Target, DcrB-related protein from Saccharothrix (possibly one domain of it): MTTPPKPTRTRPSITIDLPAGWFFKESYTLLEPTGRANVIVSSEPLDPAITAREYAETQGGLLAGEFPGYEPLGDIQPWRVRGVAEAWLREFSWRPEGSDPVCQIQAYTVRRGRGFTATATTTRAEMWDHRRVLTDVLRSIAVDPGAADAMAATQPAADAVTSTDRPAAGAELSR
Starting minibinder, 63 residues: LTLLFLKLLAIGILTFSGIPNASVEVKVEKDEEGNNVVTFDVKRDGEVVMRHRFTFPPDFLSR

The two are predicted to dock like this:
């Protein structure tokens, strides 16, 4: 009874017709079993010319302008998401009206005209207790995992300095 | 079903929505089977622009 559960992935097997003029925004909600943390992963259409850094900066502007008591906990940091060349991470706190302060960690990336945001949430007081689990969840994210695995297997090490475990999704910036 | 859980989920939803000047209104109702049906409405300028609805069994976080 000690076998750890495998990570759960959101299945890409659902398709749906998108009416003309409608936007597709999707999300997946992960709930910590005691109700003290959650992770919400979402995607939305994005101008393909926008880089992951620019997407992250836009999200930061929203947070700073709209969230009362917003306090960034350092600058955005490079992050890894399987299937993309560039991702960024932000940790911050803020004070929702009528609530204790919360702490959130956001990961940002882009791929093929979509922006992806993952947001981990808990209270500021409990973030120390949840940080490792929440960052492990954020680290487990893969965008288009089948294509990312295939790209990693066939991607030549054209520039040895950039041939780590990242696929060549940096082409996302060229649009 | 705890108040902390509802608040944290509402906060997560508000944050991922990316809708400027928005708030989240939370409503909890019981269905005929005693489940908690929770609606999160993201509102801007008094209008609901996004809605999330969850159904939780009656013993979910019932402590």
């Amino acid at each position: 009874m000690t076998t750890p559960p495998k990570p759960t992935r959101t299945r890409p097997s659902i398709t749906i017709d998108l009416p003309a003029g409608w936007f597709f925004k999707e999300s997946y909600t992960l709930l910590e079993p005691t109700g003290r943390a959650n992770v919400i992963v979402s995607s939305e259409p994005l101008d393909p010319a926008i880089t992951a850094r620019e997407y992250a900066e836009t999200q930061g502007g929203l947070l700073a302008g709209e969230f009362p008591g917003y306090e960034p906990l350092g600058d955005i940091q490079p992050w890894r998401v399987r299937g993309v060349a560039e991702a960024w991470l932000r940790e911050f706190s803020w004070r929702p009206e009528g609530s204790d302060p919360v702490c959130q960690i956001q990961a940002y990336t882009v791929r093929r005209g979509r922006g992806f945001t993952a947001t981990a949430t808990t209270t500021r007081a409990e973030m120390w207790d949840h940080r490792r689990v929440l960052t492990d969840v954020l680290r487990s994210i893969a965008v288009d995992p089948g294509a990312a695995d295939a790209m990693a297997a066939t991607q030549p090490a054209a520039d040895a300095v950039t041939s780590t475990d990242r696929p060549a999704a940096g082409a996302e910036l060229s649009r | 079903l705890t108040l902390l859980f509802l608040k944290l989920l509402a906060i997560g939803i508000l944050t991922f929505s990316g809708i400027p000047n928005a708030s989240v209104e939370v409503k909890v109702e019981k269905d005929e089977e005693g489940n908690n049906v929770v609606t999160f409405d993201v509102k801007r300028d008094g209008e609901v622009v996004m809605r999330h609805r969850f159904t939780f069994p009656p013993d979910f976080l019932s402590r």
No binding was measured here; every structure, contact and outcome below is the output of a structure prediction model.

The first candidate carried G12Y/L61H, and the pair was computed to be strongly unfavorable, so the starting design remained the incumbent. Gly12, on the binder's first helix, had only grazed the target's Asn38, Ile40, Gln104 and Thr121, while Leu61, in the C-terminal loop, packed against the target's Thr34. With both edits the model gave no pose it could trust, so there are no new contacts to read. A likely reason is that tyrosine was too bulky for glycine's place, though the histidine may have contributed.

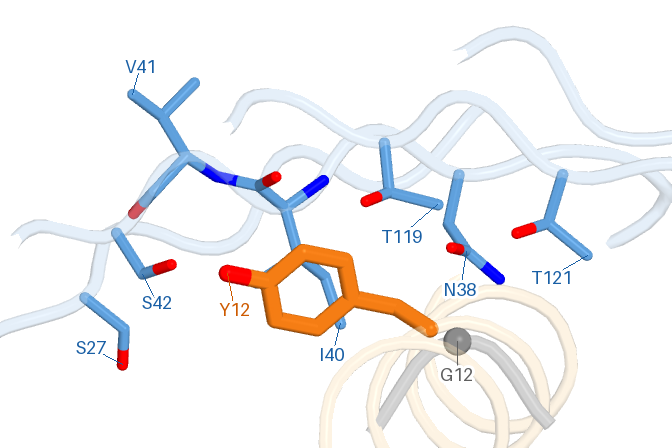
G12Y laid onto the earlier design's pose, with the old side chain in gray, the new one in orange and target residues including Asn38, Ile40 and Thr121 in blue. The close-ups each come from a single predicted structure, whose polar contacts are dashed; the text follows the consensus of the predictions, so the two can differ.

The second candidate changed one residue, M50E, and was computed to be favorable; it became the incumbent. Position 50 lies on the binder's third strand, beside the target's Lys25. Met50 had made only slight contact with that lysine, whereas Glu50 formed a salt bridge with it. The probable reason is charge: an acidic side chain suits a basic neighbor better than a neutral one does.

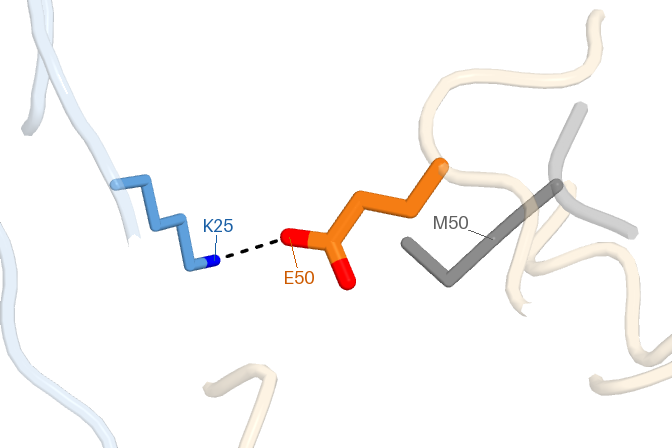
M50E on the binder's third strand, with the target's Lys25.

Next came G12A/E50M, which was computed to be unfavorable, and the incumbent stayed. Ala12 now packed on the target's Ile40, and the binder's Pro20 gained packing on Glu66. Against that, Met50 gave up the salt bridge and lightly touched Lys25 and Glu172, while the binder's Ile11 lost its packing on Thr121. Because E50M simply undid the edit that had helped on its own, the lost charge pair probably explains at least part of the decline. The effect of G12A alone remained unresolved.

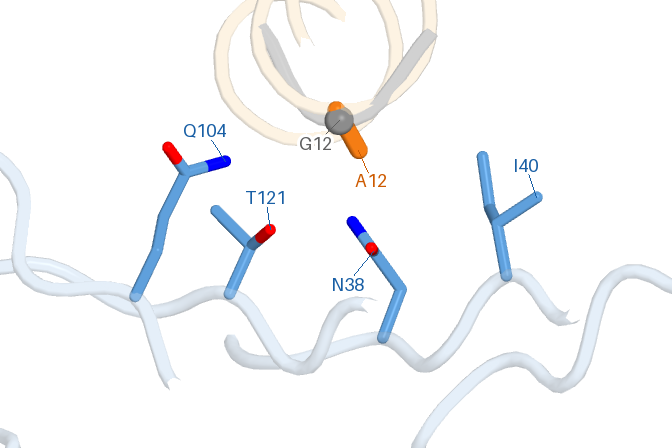
G12A on the binder's first helix, near the target's Asn38, Ile40, Gln104 and Thr121.

The fourth candidate combined K7M/F16N/L61G and was computed to be strongly favorable, so all three edits were carried forward. On the first helix, Phe16 had packed on the target's Ser27, Ile40 and Ser42. Asn16 still packed on Ile40, added Thr119, and its side chain hydrogen-bonded to the backbone of Ile40 and Thr117 and to Ser42 and Thr119. Met7, also helical, touched Ser99 lightly where Lys7 had touched Gly98, and Gly61 gave up Leu61's packing on Thr34 and Gly35. The binder also shifted: Ile13 now packed on Ile40, and Thr15 packed on Phe92 and made a backbone hydrogen bond to Gln106, while Leu4 lost Arg36 and Ile11 lost Thr121. Asparagine's polarity plausibly suited this hydroxyl-rich patch, but the three edits were not separated.

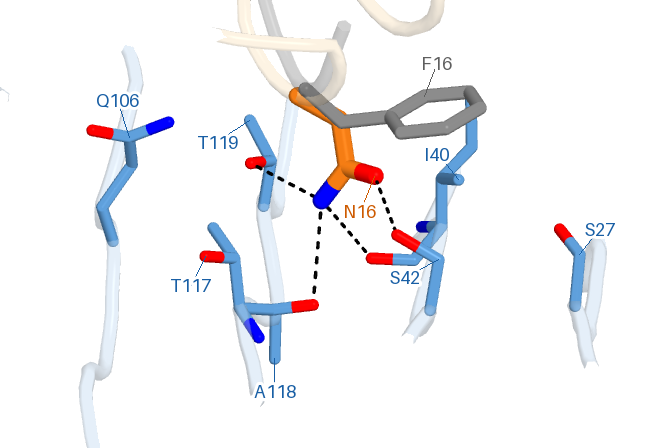
F16N on the first helix, among the target's Ile40, Ser42, Thr117 and Thr119.

I11T was tried alone and was computed to be neutral, so it was not adopted. Ile11, on the first helix, packed on the target's Trp94, Pro96 and Val102. Thr11 kept Trp94 and Val102, exchanged Pro96 for Thr121, and came with a backbone hydrogen bond to Gln104. The smaller, more polar side chain seems to have lost about as much as the new contacts returned.

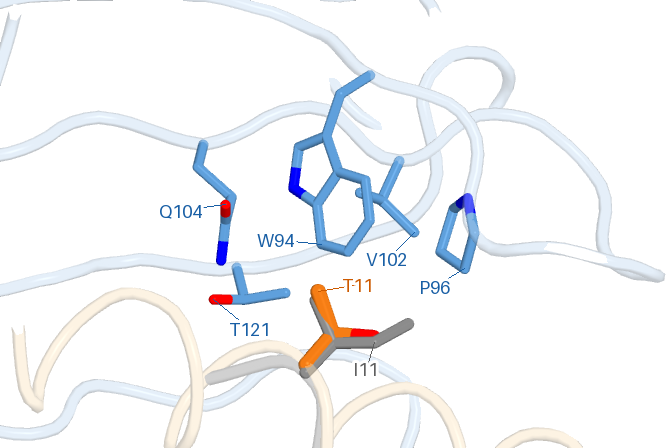
I11T on the first helix, with the target's Trp94, Pro96, Val102, Gln104 and Thr121.

The candidate with I13V/R63I was computed to be unfavorable, and the incumbent stood. Ile13, on the first helix, packed on the target's Ile40, and Val13 did the same. Arg63, at the binder's C-terminal end, had lightly touched Thr34; Ile63 held no lasting contact. The pose also shifted. Valine's smaller size may have filled the space beside Ile40 less well, but the listed contacts hardly account for the drop, and the two edits cannot be told apart.

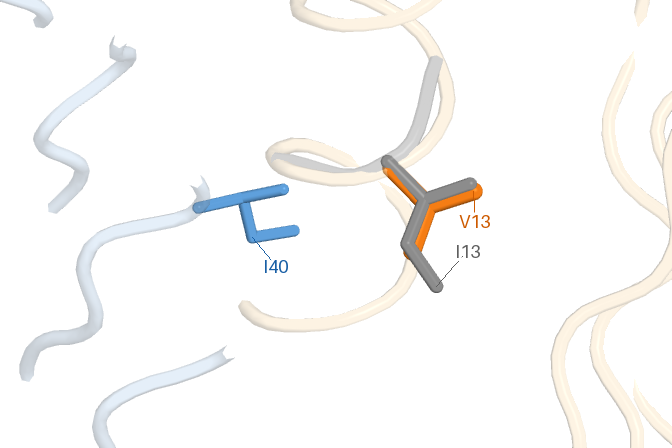
I13V on the first helix, facing the target's Ile40.

At the same helix position, I13R was tested by itself and was computed to be strongly unfavorable; the incumbent was kept. Ile13's packing on the target's Ile40 had no dependable replacement, since the model settled on no reliable pose. The natural inference is that a long, charged side chain is poorly suited to a place where a greasy one had met a greasy partner.

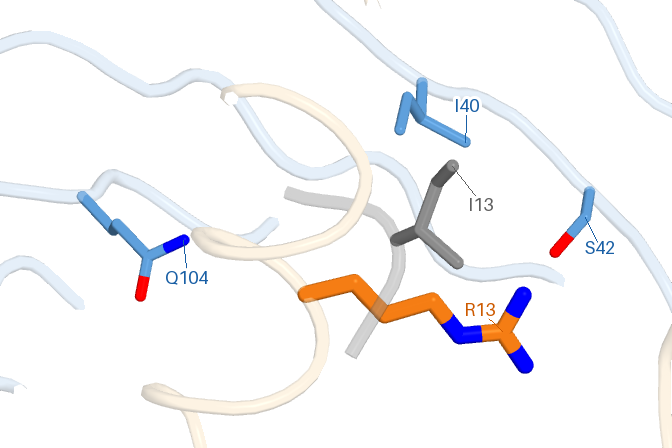
I13R laid onto the earlier design's pose, with the target's Ile40, Ser42 and Gln104.

L8Y/A22E followed and was computed to be strongly unfavorable, leaving the incumbent in place. Leu8, on the first helix, packed on the target's Arg36, Thr122 and Thr123, and its backbone hydrogen-bonded to Asn38. Tyr8 kept the backbone bond and the packing on Thr123 but lost Arg36 and Thr122. Residue 22, in a loop, had no lasting target contact before or after. The pose shifted, and Pro20 gained packing on Glu66. Tyrosine's larger ring probably fitted poorly where leucine had nestled, although A22E was not tested separately.

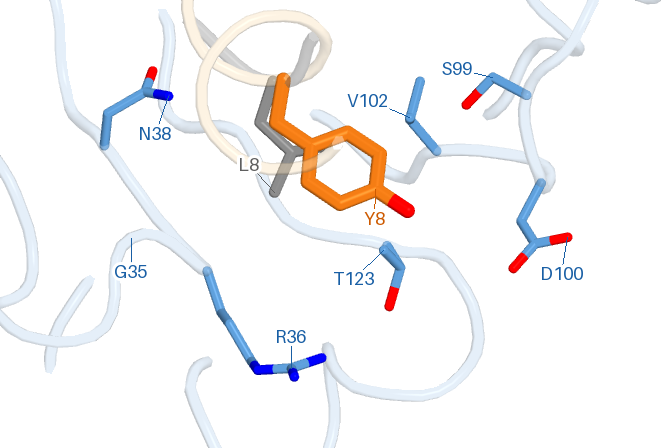
L8Y on the first helix, near the target's Arg36, Asn38 and Thr123.

V49L/F56L, both on the third strand, was computed to be favorable, and the pair joined the incumbent. Neither Val49 nor Leu49 held a lasting target contact. Phe56 had packed on the target's Leu31, while Leu56 only grazed it. The pose shifted, and the binder's Phe60 gained packing on Pro33. These contacts do not clearly explain the gain, and credit cannot be divided between the two edits.

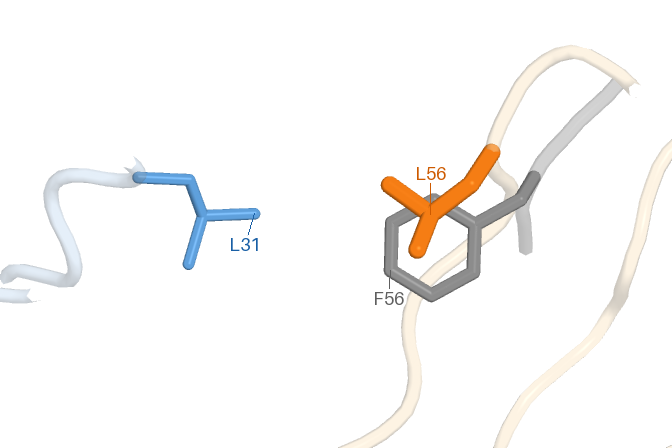
F56L on the third strand, beside the target's Leu31.

The candidate bearing I19M/R63I was computed to be strongly unfavorable, so the incumbent did not change. Ile19, in the loop after the first helix, had lightly touched the target's Leu62 and Glu66; Met19 held neither. Arg63 had packed on Thr34, which Ile63 only brushed. As the pose shifted, Pro20 gained packing on Glu66 and Phe67, but Leu14 lost Phe67, and backbone hydrogen bonds from Thr15 to Gln106 and from Asn21 to Glu66 disappeared. Those wider losses probably matter more than either edited contact, and the edits were not separated.

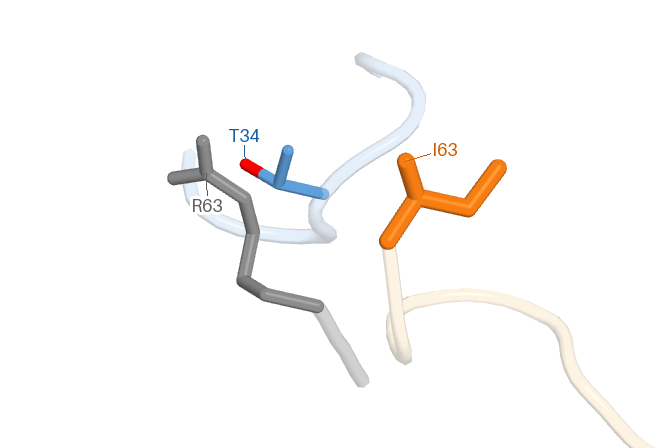
R63I in the C-terminal loop, near the target's Thr34.

S23M, a single edit on the first strand, was computed to be neutral and was not carried forward. Ser23 had no lasting target contact; Met23 lightly touched Glu172 and Ser174, near the target's C-terminal end. Elsewhere, Arg63 lost its packing on Thr34. A longer, greasier side chain apparently found little to hold at this spot.

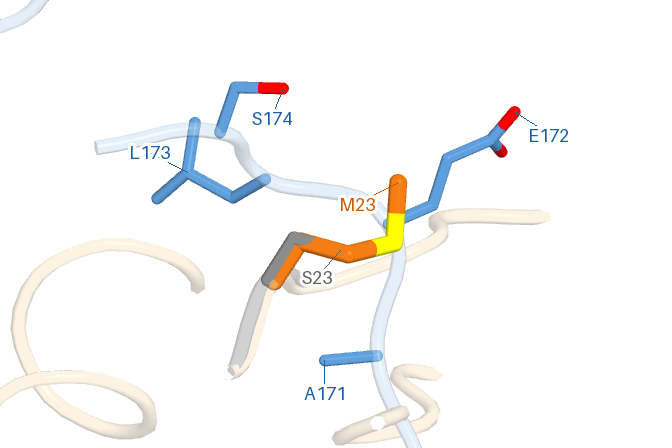
S23M on the first strand, near the target's Ala171, Glu172, Leu173 and Ser174.

I11L/F60Y was also computed to be neutral, and the incumbent remained. Leu11 kept Ile11's packing on the target's Trp94, Pro96 and Val102 and added a backbone hydrogen bond to Gln104. In the C-terminal loop, Tyr60 kept Phe60's packing on Leu31 and Pro33, added Gly35, and its side chain hydrogen-bonded to the backbone of Glu32. Yet Phe5 lost Leu31 and Leu14 lost Phe67, which may have offset those gains.

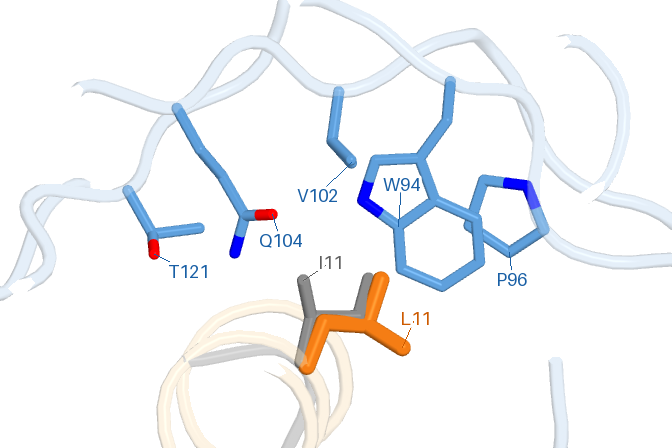
I11L on the first helix, with the target's Trp94, Pro96, Val102, Gln104 and Thr121.

Three first-helix edits came together in L8A/I11G/T15I, computed to be strongly unfavorable; none was kept. Leu8 had packed on the target's Arg36, Thr122 and Thr123, and Ile11 on Trp94, Pro96 and Val102. Thr15 had packed on Phe67, Trp94 and Gln104, with hydrogen bonds to Gln104 and, through its backbone, to Gln106. No trustworthy pose emerged for the variant. Cutting two greasy side chains down and removing threonine's hydroxyl plausibly weakened the helix's hold, but the share of each edit is unknown.

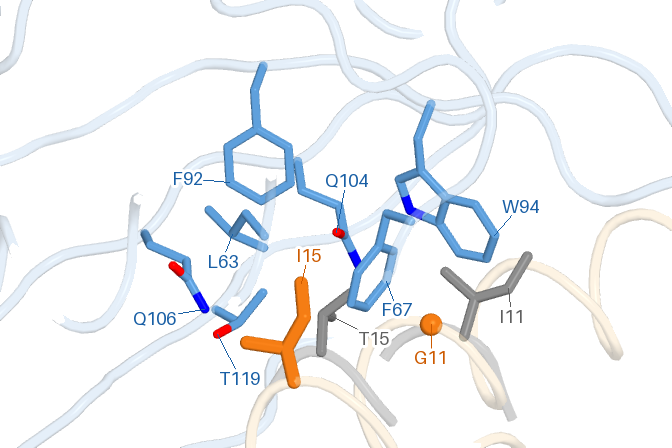
T15I and I11G on the first helix, with target residues including Phe67, Trp94, Gln104 and Gln106.

L9I, made alone, was computed to be unfavorable, and the incumbent stayed. Leu9, on the first helix, packed on the target's Leu31 and Asn38. Ile9 kept Leu31 but lost Asn38, and neighboring Phe5 also lost Leu31. Since the two side chains are equally greasy and the same size, the difference probably lies in their shape.

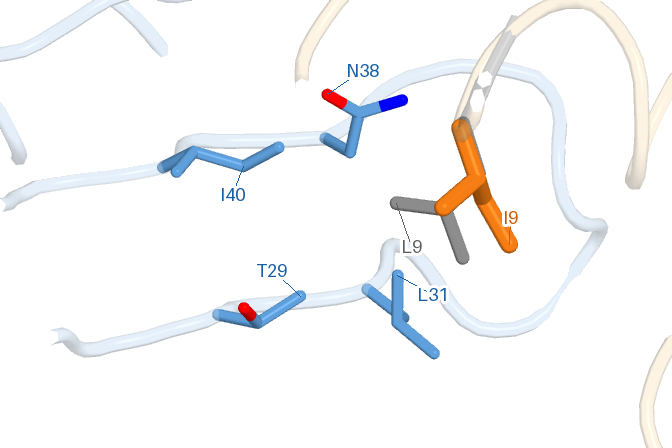
L9I on the first helix, near the target's Thr29, Leu31, Asn38 and Ile40.

L14Y/E50M/F54L was computed to be unfavorable, so the incumbent was retained. Tyr14, on the first helix, kept Leu14's packing on the target's Phe67 and added Trp94. On the third strand, Leu54 still packed on Thr29 as Phe54 had, and Met50 still packed on Lys25 but without the salt bridge. The pose shifted, costing Thr15's backbone bond to Gln106 and Arg63's packing on Thr34. Losing the charge pair is a likely contributor, though the three edits were not isolated.

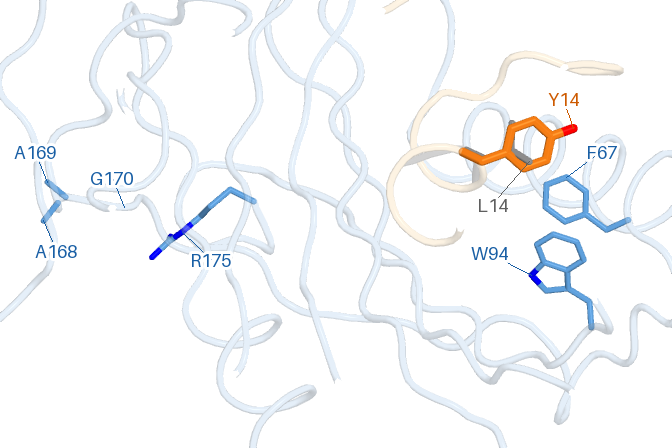
L14Y on the first helix, with target residues including Phe67 and Trp94.

I11T was then tried again, now on the updated incumbent, and was once more computed to be neutral; it was not adopted. As before, Thr11 kept the target's Trp94 and Val102, exchanged Pro96 for Thr121 and gained a backbone hydrogen bond to Gln104. The pose shifted, and Met7 gained packing on Val102. Losses and gains again seem to have balanced.

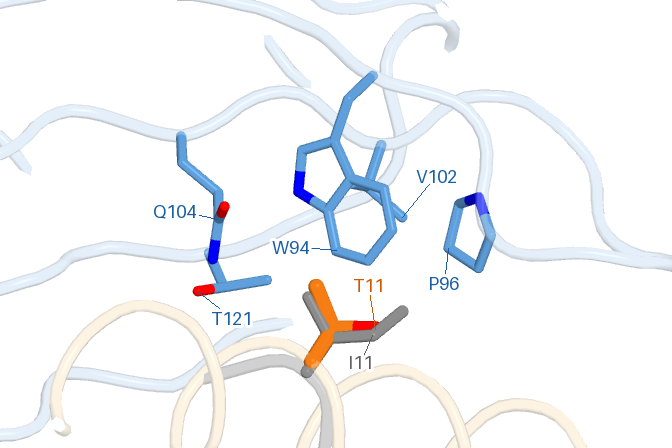
I11T on the updated incumbent, with the target's Trp94, Pro96, Val102, Gln104 and Thr121.

The best design overall was therefore the incumbent carrying K7M, F16N, V49L, M50E, F56L and L61G, computed to be strongly favorable relative to the start.
Final design: LTLLFLMLLAIGILTNSGIPNASVEVKVEKDEEGNNVVTFDVKRDGEVLERHRFTLPPDFGSR

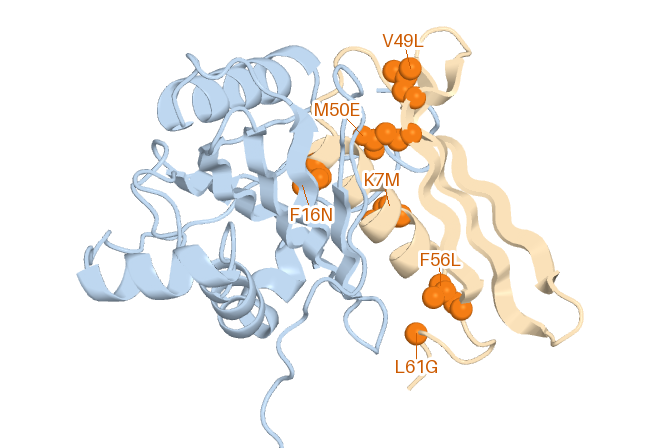
The whole final complex, with the target in pale blue, the binder in pale orange and the side chains that differ from the start as orange spheres.

The predictions favor a binder whose first helix carries most of the interface. Leucine is favored at position 9, against Leu31 and Asn38, and isoleucine at 13, against Ile40, where arginine should be avoided. Position 11 is more forgiving: threonine was neutral, as was leucine alongside another edit. Leucine at 8 and threonine at 15 look worth keeping, though their replacements were tested only in groups. Position 12 seems to call for a small residue, with the same caution. At 16, a polar asparagine suits Ser42, Thr119 and the nearby backbone, although it arrived with two other edits. On the third strand, position 50 wants an acidic side chain for Lys25, the clearest single lesson here. At the C-terminal end, glycine at 61 was accepted within a favorable group, while replacing Arg63 with isoleucine appeared only in unfavorable ones. Above all, the predictions advise against bulk or charge where the helix packs closely, and against giving up the partner of Lys25.